# Swapping Side Chains Against a Phage Head-Tail Adapter

Let's begin with a phenylalanine. It sits in a helix of our target, a phage head-tail adapter protein from Bacillota, at a site that also takes in several strands and an N-terminal loop. Facing it is an 89-residue minibinder. Every structure and binding effect here is a model prediction, not an experimental finding.

The target: MSRTFDHEVTLIKNVTNYDDLGNPIKDEEKTTILCDLKSIGRSEFYNASVQNMKPEIAFVVHAFEYDNQKLVKFDGIRYSVLRTYSDDDEFIELTCERVIGND

Our starting binder: DNLAELRAALEALEPFTTVGPPTKKDRRRFYVNLYVLLRFINDPNASREALEAIRDFINRLLANPKIAADPSLGSTLKLLRRRVERRLQ

Computed backbone of the complex, before any changes:
């Protein structure tokens, strides 16, 4: 039952900033936090395949550090957050698929 | 420049150097302050003074055998130690 937060994951949030003239600038807000790595469960793999999704990895993070970021970076690879799950106030599990191509 | 925030976090974490790993009721307070340390480790503008204070504090935590042997916290603190030492090289 113990969790081991012995990996890092970078949470990425797309944000709109503005230049001195008020023009929008697309930017990324990055926050590196600790995580526990989890394997993808058998039933979740099956359900994702039916919906044409390819979950590869899951991260458990402290819920108070998560702010609905839709992208993460782990070990040099970018992932998209497919879904989140939490059954308590302390932790949230991010189920992710690799972003293929750019980024 | 925000050494006051760092000092406050280190003060909040200080009892755990003696007591050992946080109990369930103290866990949120422990990790909130530990994440302050991580923010400094990840801040490219963090001063060498801040990074050395963090490294030294992590070493004090790991010197407690209850903390070093804790399966969750020992690994976490060794990760943070590697990160701050990399910053100091």
């Amino acid at each position: 039952m113990s969790r081991t937060f012995d990996h890092e994951v970078t949470l990425i949030k797309n944000v709109t900033n503005y230049d001195d003239l008020g023009n929008p600038i697309k930017d990324e807000e990055k926050t590196t936090i600790l995580c526990d790595l989890k394997s993808i469960g058998r039933s979740e793999f099956y359900n994702a395949s039916v919906q044409n999704m390819k979950p590869e990895i899951a991260f458990v993070v402290h819920a108070f550090e998560y702010d609905n970021q839709k992208l993460v970076k782990f070990d040099g690879i970018r992932y998209s957050v497919l879904r989140t799950y939490s059954d308590d106030d302390e932790f949230i599990e991010l189920t992710c698929e690799r972003v293929i191509g750019n980024d | 420049d925000n050494l006051a925030e760092l000092r406050a976090a280190l003060e909040a974490l200080e009892p755990f150097t003696t007591v050992g790993p946080p109990t369930k009721k103290d866990r949120r307070r422990f990790y909130v302050n530990l994440y302050v340390l991580l923010r400094f480790i990840n801040d490219p503008n963090a001063s060498r003074e801040a990074l050395e204070a963090i490294r030294d504090f992590i070493n004090r935590l790991l010197a407690n055998p209850k903390i070093a042997a804790d399966p969750s916290l020992g690994s976490t603190l060794k990760l943070l130690r590697r990160r701050v030492e990399r910053r100091l090289q």

Binder helix 2 surrounds that phenylalanine, target F64, with R28, Y31, V32 and Y35, while helix 5 follows the target from R3 to E8. Each step swaps binder residues in the best design so far, which we call the parent.

## R27E/S72T

In the R27E/S72T variant, the binder's predicted hold is far weaker, so the parent stays. There, R27 on helix 2 forms a salt bridge with target E90, and S72 on helix 5 hydrogen-bonds to the backbone of target R3. The variant cannot be placed reliably. Repulsion between glutamates is plausible, but we cannot separate the swaps.

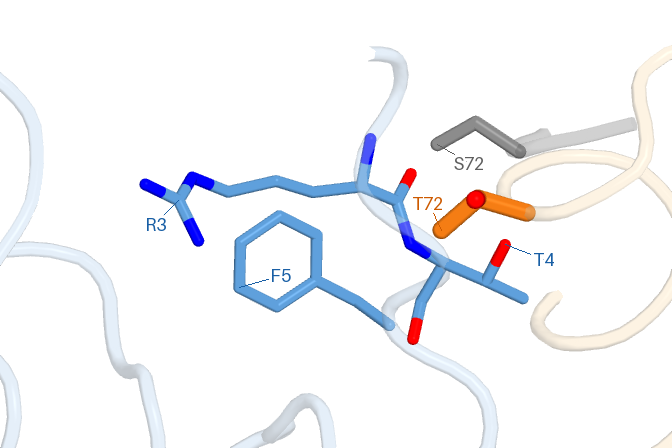
S72T overlaid on the parent's pose, with the old side chain gray, the new one orange, and target R3, T4 and F5 blue. In every panel, a dashed line is a polar contact in that particular model; the text counts only contacts that most of the models share.

## P71E/T76S

Should P71E/T76S be adopted, we expect the target to be held more tightly, and we carry both forward. On helix 5, proline only grazes target S2 and T4, whereas glutamate hydrogen-bonds to S2. Serine keeps threonine's bond to the target's F5 backbone. Binder S75 and L80 gain contact with target T4 and L34, respectively, although R27 loses its salt bridge. Together, the swaps may seat the helix better.

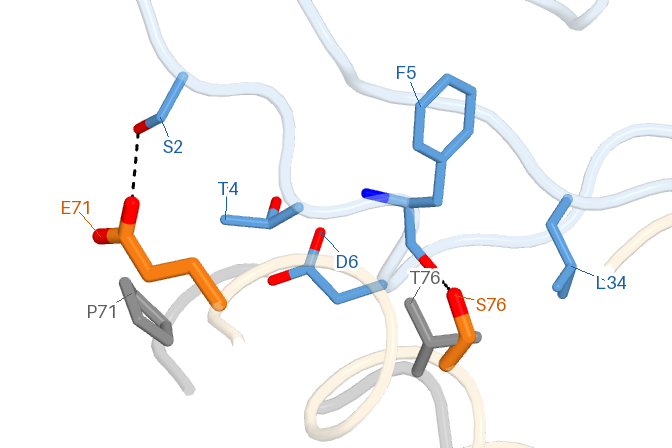
P71E/T76S beside target S2, T4, F5, D6 and L34.

## R39Q/L79H

The R39Q/L79H variant is predicted to bind more strongly, and becomes the parent. Position 39 on helix 2 has no lasting contact either way. On helix 5, leucine rests against target H7, E8 and L34; histidine hydrogen-bonds to E8 and the D6 backbone. Binder S76 also gains a bond to the target's T4 backbone. A polar ring seems suited to this acidic patch, though neither swap is tested alone.

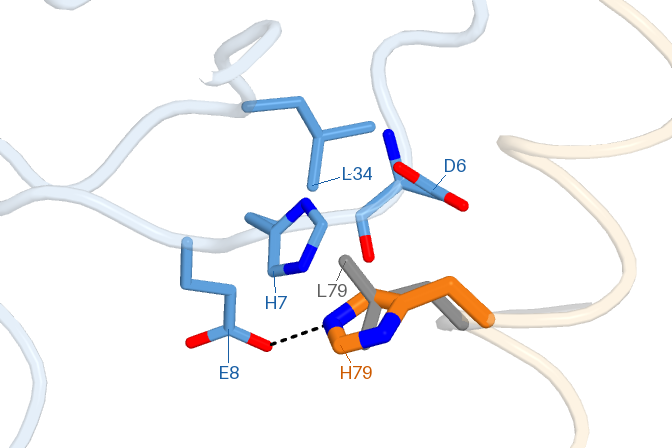
L79H with target D6, H7, E8 and L34.

## Y35F/N42D/E71K

Y35F/N42D/E71K may well bind far less tightly, the model says, and we drop it. No dependable complex emerges. On helix 2, Y35 hydrogen-bonds to target H62 and the L34 backbone, and phenylalanine lacks its hydroxyl. Position 42, only skimming target E8 and T32, turns acidic beside an acid. Lysine replaces the glutamate bonded to target S2. Any of these could contribute.

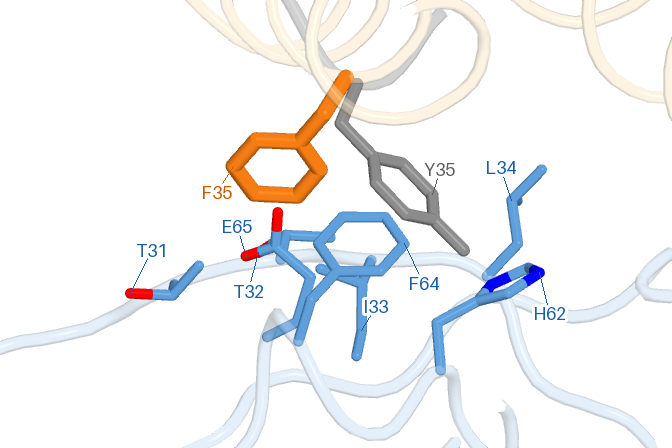
Y35F overlaid on the parent's pose, near target I33, L34, H62, F64 and E65.

## R28K/V32M

With R28K/V32M, the computed hold is weaker, and the parent stands. Both helix 2 positions lean on target F64 before and after. Over on helix 5, S76 loses its bond to the target's T4 backbone, but the local contacts offer no explanation.

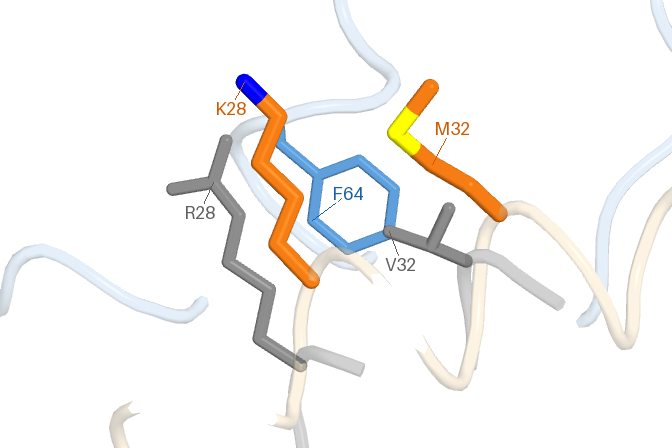
R28K/V32M around target F64.

## K24A/R28V

Adopt K24A/R28V, and the target is predicted to be held far more weakly, so we pass. On helix 2, alanine gives up K24's salt bridge to target D89 and its contact with E90. Valine still reaches target F64. Removing positive charges near these acids may be the cost.

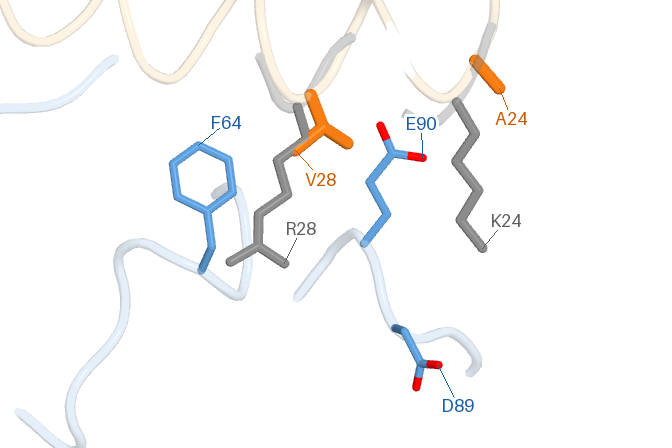
K24A/R28V with target F64, D89 and E90.

## E71P/S76T

E71P/S76T is expected to bind more weakly than the parent, which we keep. This reverses our earlier helix 5 pair. The hydrogen bonds to target S2 and the T4 backbone disappear, as does binder K24's salt bridge. A new bond from binder S75 to target D6 apparently does not compensate.

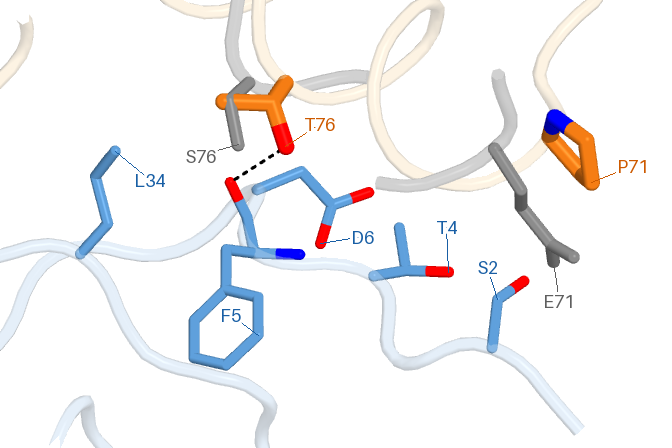
E71P/S76T beside target S2, T4, F5 and D6.

## N2Y/Y31A/E71R

As modelled, N2Y/Y31A/E71R may well bind much less tightly, and is set aside. Loop position 2 makes no stable contact either way, and arginine keeps the bond to target S2. On helix 2, alanine still touches target H62 and F64, as tyrosine does. The partners therefore explain little, though a methyl group presumably covers them less fully than a ring.

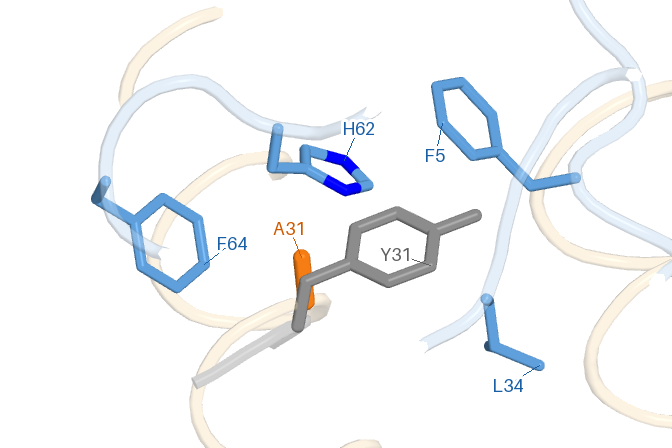
Y31A facing target F5, L34, H62 and F64.

## H79Y/L80M

In H79Y/L80M, the predicted grip is weaker, and neither helix 5 swap is kept. Tyrosine retains the hydrogen bond to target E8 but loses the one to the D6 backbone. Methionine only brushes target L34, where leucine nestles. Binder Y35 and L38 also lose contacts, suggesting that the larger ring or longer chain disturbs helix 2.

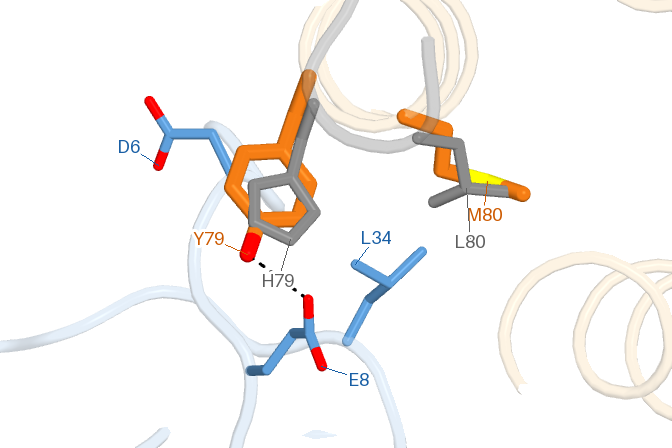
H79Y/L80M with target D6, E8 and L34.

## L38W/E71S/L80V

Should we take L38W/E71S/L80V, we expect a far looser hold, so we leave it. In the parent, L38 on helix 2 lies against target E8, T32, I33 and L34. Tryptophan may overfill that space, while the shorter residues at 71 and 80 may fall short of target S2 and L34. Without a trustworthy pose, this remains inference.

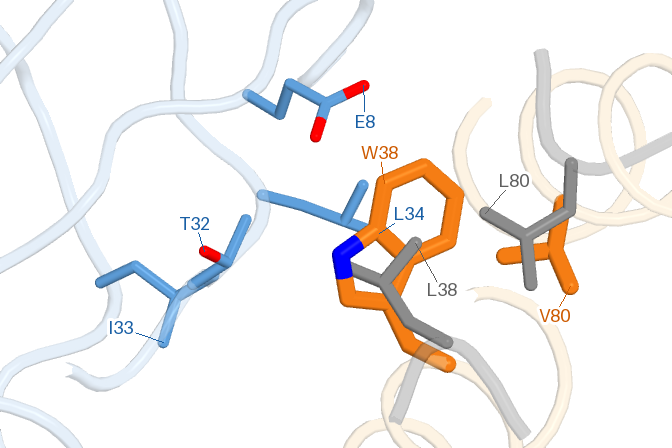
L38W/L80V against target E8, T32, I33 and L34.

## K24F/L38I

K24F/L38I is predicted to bind far more weakly than the parent, and is dropped. Again, its placement is uncertain. Phenylalanine cannot reproduce lysine's salt bridge to target D89, and isoleucine, branching closer to the backbone, may fit the target's strands less well than leucine.

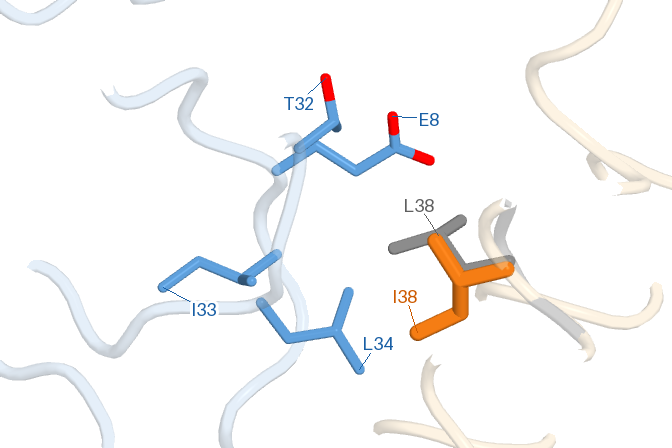
L38I overlaid on the parent's pose, near target E8, T32, I33 and L34.

## E5A/V32M/Y35R

E5A/V32M/Y35R, as modelled, may well bind more tightly, and it becomes the parent. Position 5 on helix 1 has no persistent contact, and position 32 stays against target F64. At 35, tyrosine's hydrogen bonds and ring contacts give way to an arginine that touches target T31 and forms a salt bridge with E65. Binder Y31 and L34 now both meet the target's own L34. Charge pairing and closer packing could explain the gain, but Y35R is not isolated.

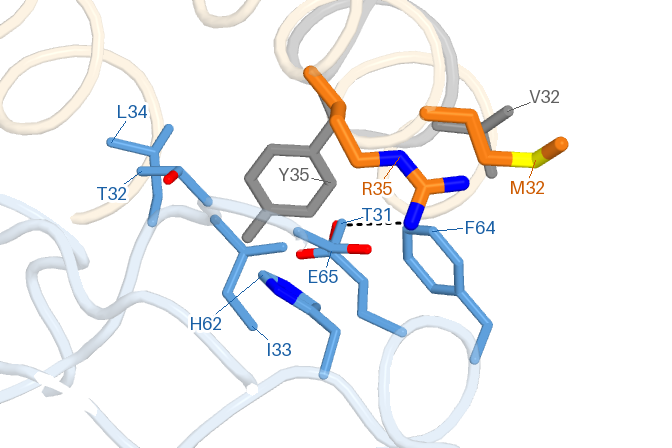
V32M/Y35R with target T31, L34, H62, F64 and E65.

## S75T/S76W/H79L

In S75T/S76W/H79L, the modelled hold is far weaker, and the parent remains. Its S75 touches target T4, S76 bonds to the T4 and F5 backbone, and H79 bonds to D6 and E8. The variant finds no convincing pose. Tryptophan probably crowds the loop, and leucine's side chain cannot hydrogen-bond.

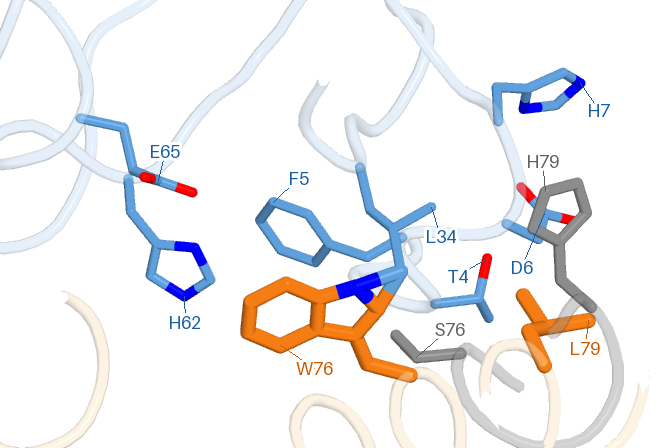
S76W/H79L near target T4, F5, D6 and H7.

## R28K/E85N

Should R28K/E85N be adopted, the target is expected to be held about equally tightly, so we keep the parent. Lysine lies against target F64 as arginine does, and position 85 on helix 5 stays unengaged. Either long, positive side chain seems to serve at 28 in this background.

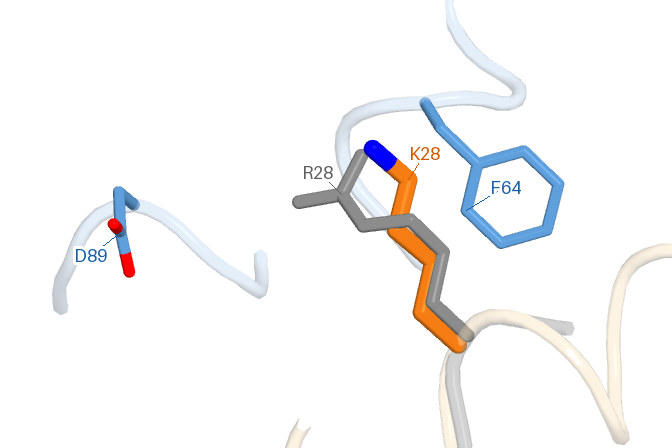
R28K with target F64 and D89.

## N42Y/E71S/S75T

N42Y/E71S/S75T is computed to bind far more weakly, and we discard it. Tyrosine keeps asparagine's bond to target E8 and adds packing there and at T32; threonine adds contact with target D6. But serine loses the bond to target S2, and binder K24, Y31 and L34 lose touch with target E90, F5 and L34, respectively. Even a restored salt bridge from binder R27 apparently cannot offset this.

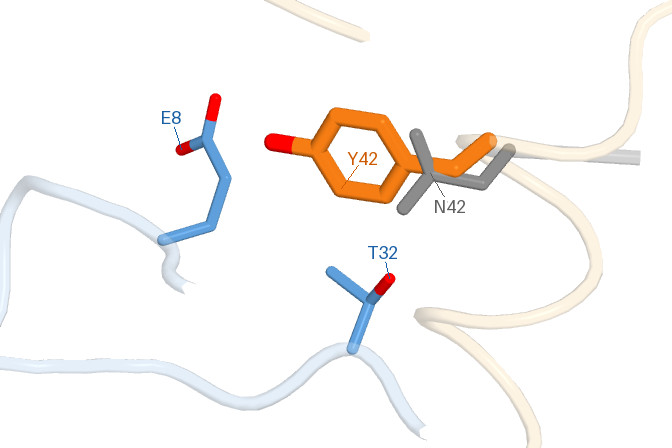
N42Y beside target E8 and T32.

## T18R/G20A

T18R/G20A may well bind about as tightly as the parent, in the model, and is not carried forward. Neither position 18 on helix 1 nor loop position 20 engages the target consistently, before or after.

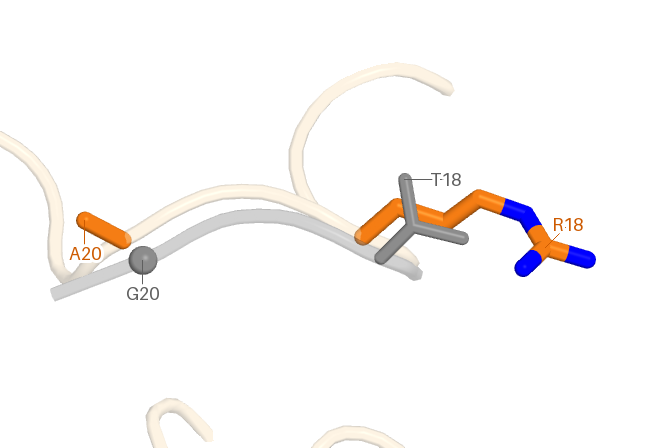
T18R/G20A, with no target residue close enough to draw.

## L38V/H79K/R83N

With L38V/H79K/R83N, the predicted hold is far weaker, and the parent stays. All three original residues meet target E8: L38 by packing, H79 by a hydrogen bond, and R83, on helix 5, by a salt bridge. The variant has no reliable pose, perhaps because this whole cluster is disturbed.

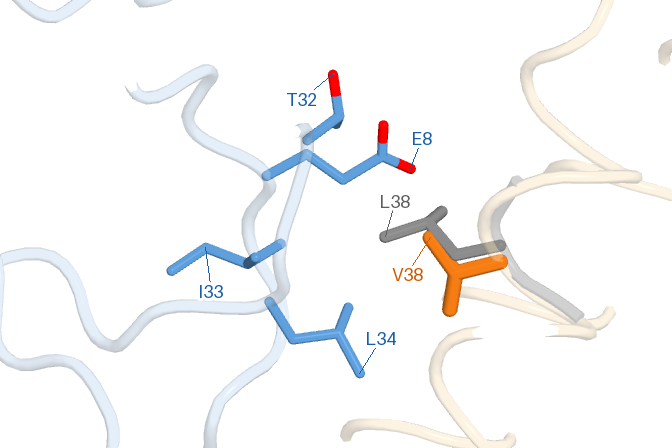
L38V overlaid on the parent's pose, near target E8, T32, I33 and L34.

## E5A/V32M/Y35R/R39Q/P71E/T76S/L79H

These swaps make up our best design, predicted to bind far better than the start, with a confidently modelled interface.

Its sequence: DNLAALRAALEALEPFTTVGPPTKKDRRRFYMNLRVLLQFINDPNASREALEAIRDFINRLLANPKIAADESLGSSLKHLRRRVERRLQ

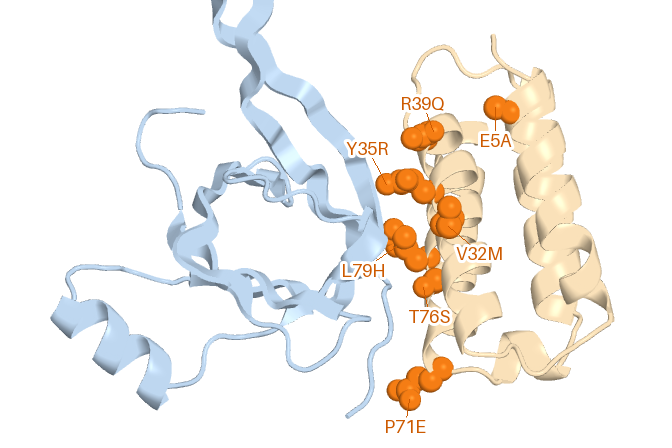
The final complex, target pale blue and binder pale orange, with side chains changed from the start as orange spheres.

So what does this target want? On binder helix 2, the predictions favor an aromatic ring at 31 and a long, positive side chain at 28 around target F64. They also favor leucine at 38 against the strands, arginine at 35 opposite target E65, and lysine at 24 near target D89 and E90.

On helix 5, they favor polar partners: glutamate at 71 for target S2, a small serine at 76 for the loop backbone, histidine at 79 for target D6 and E8, and arginine at 83 for E8.

They disfavor variants that strip positive charge near the target's acids, reshape binder L38, shrink Y31 or add bulk at 76. Because the swaps come in groups, each of these preferences is an inference.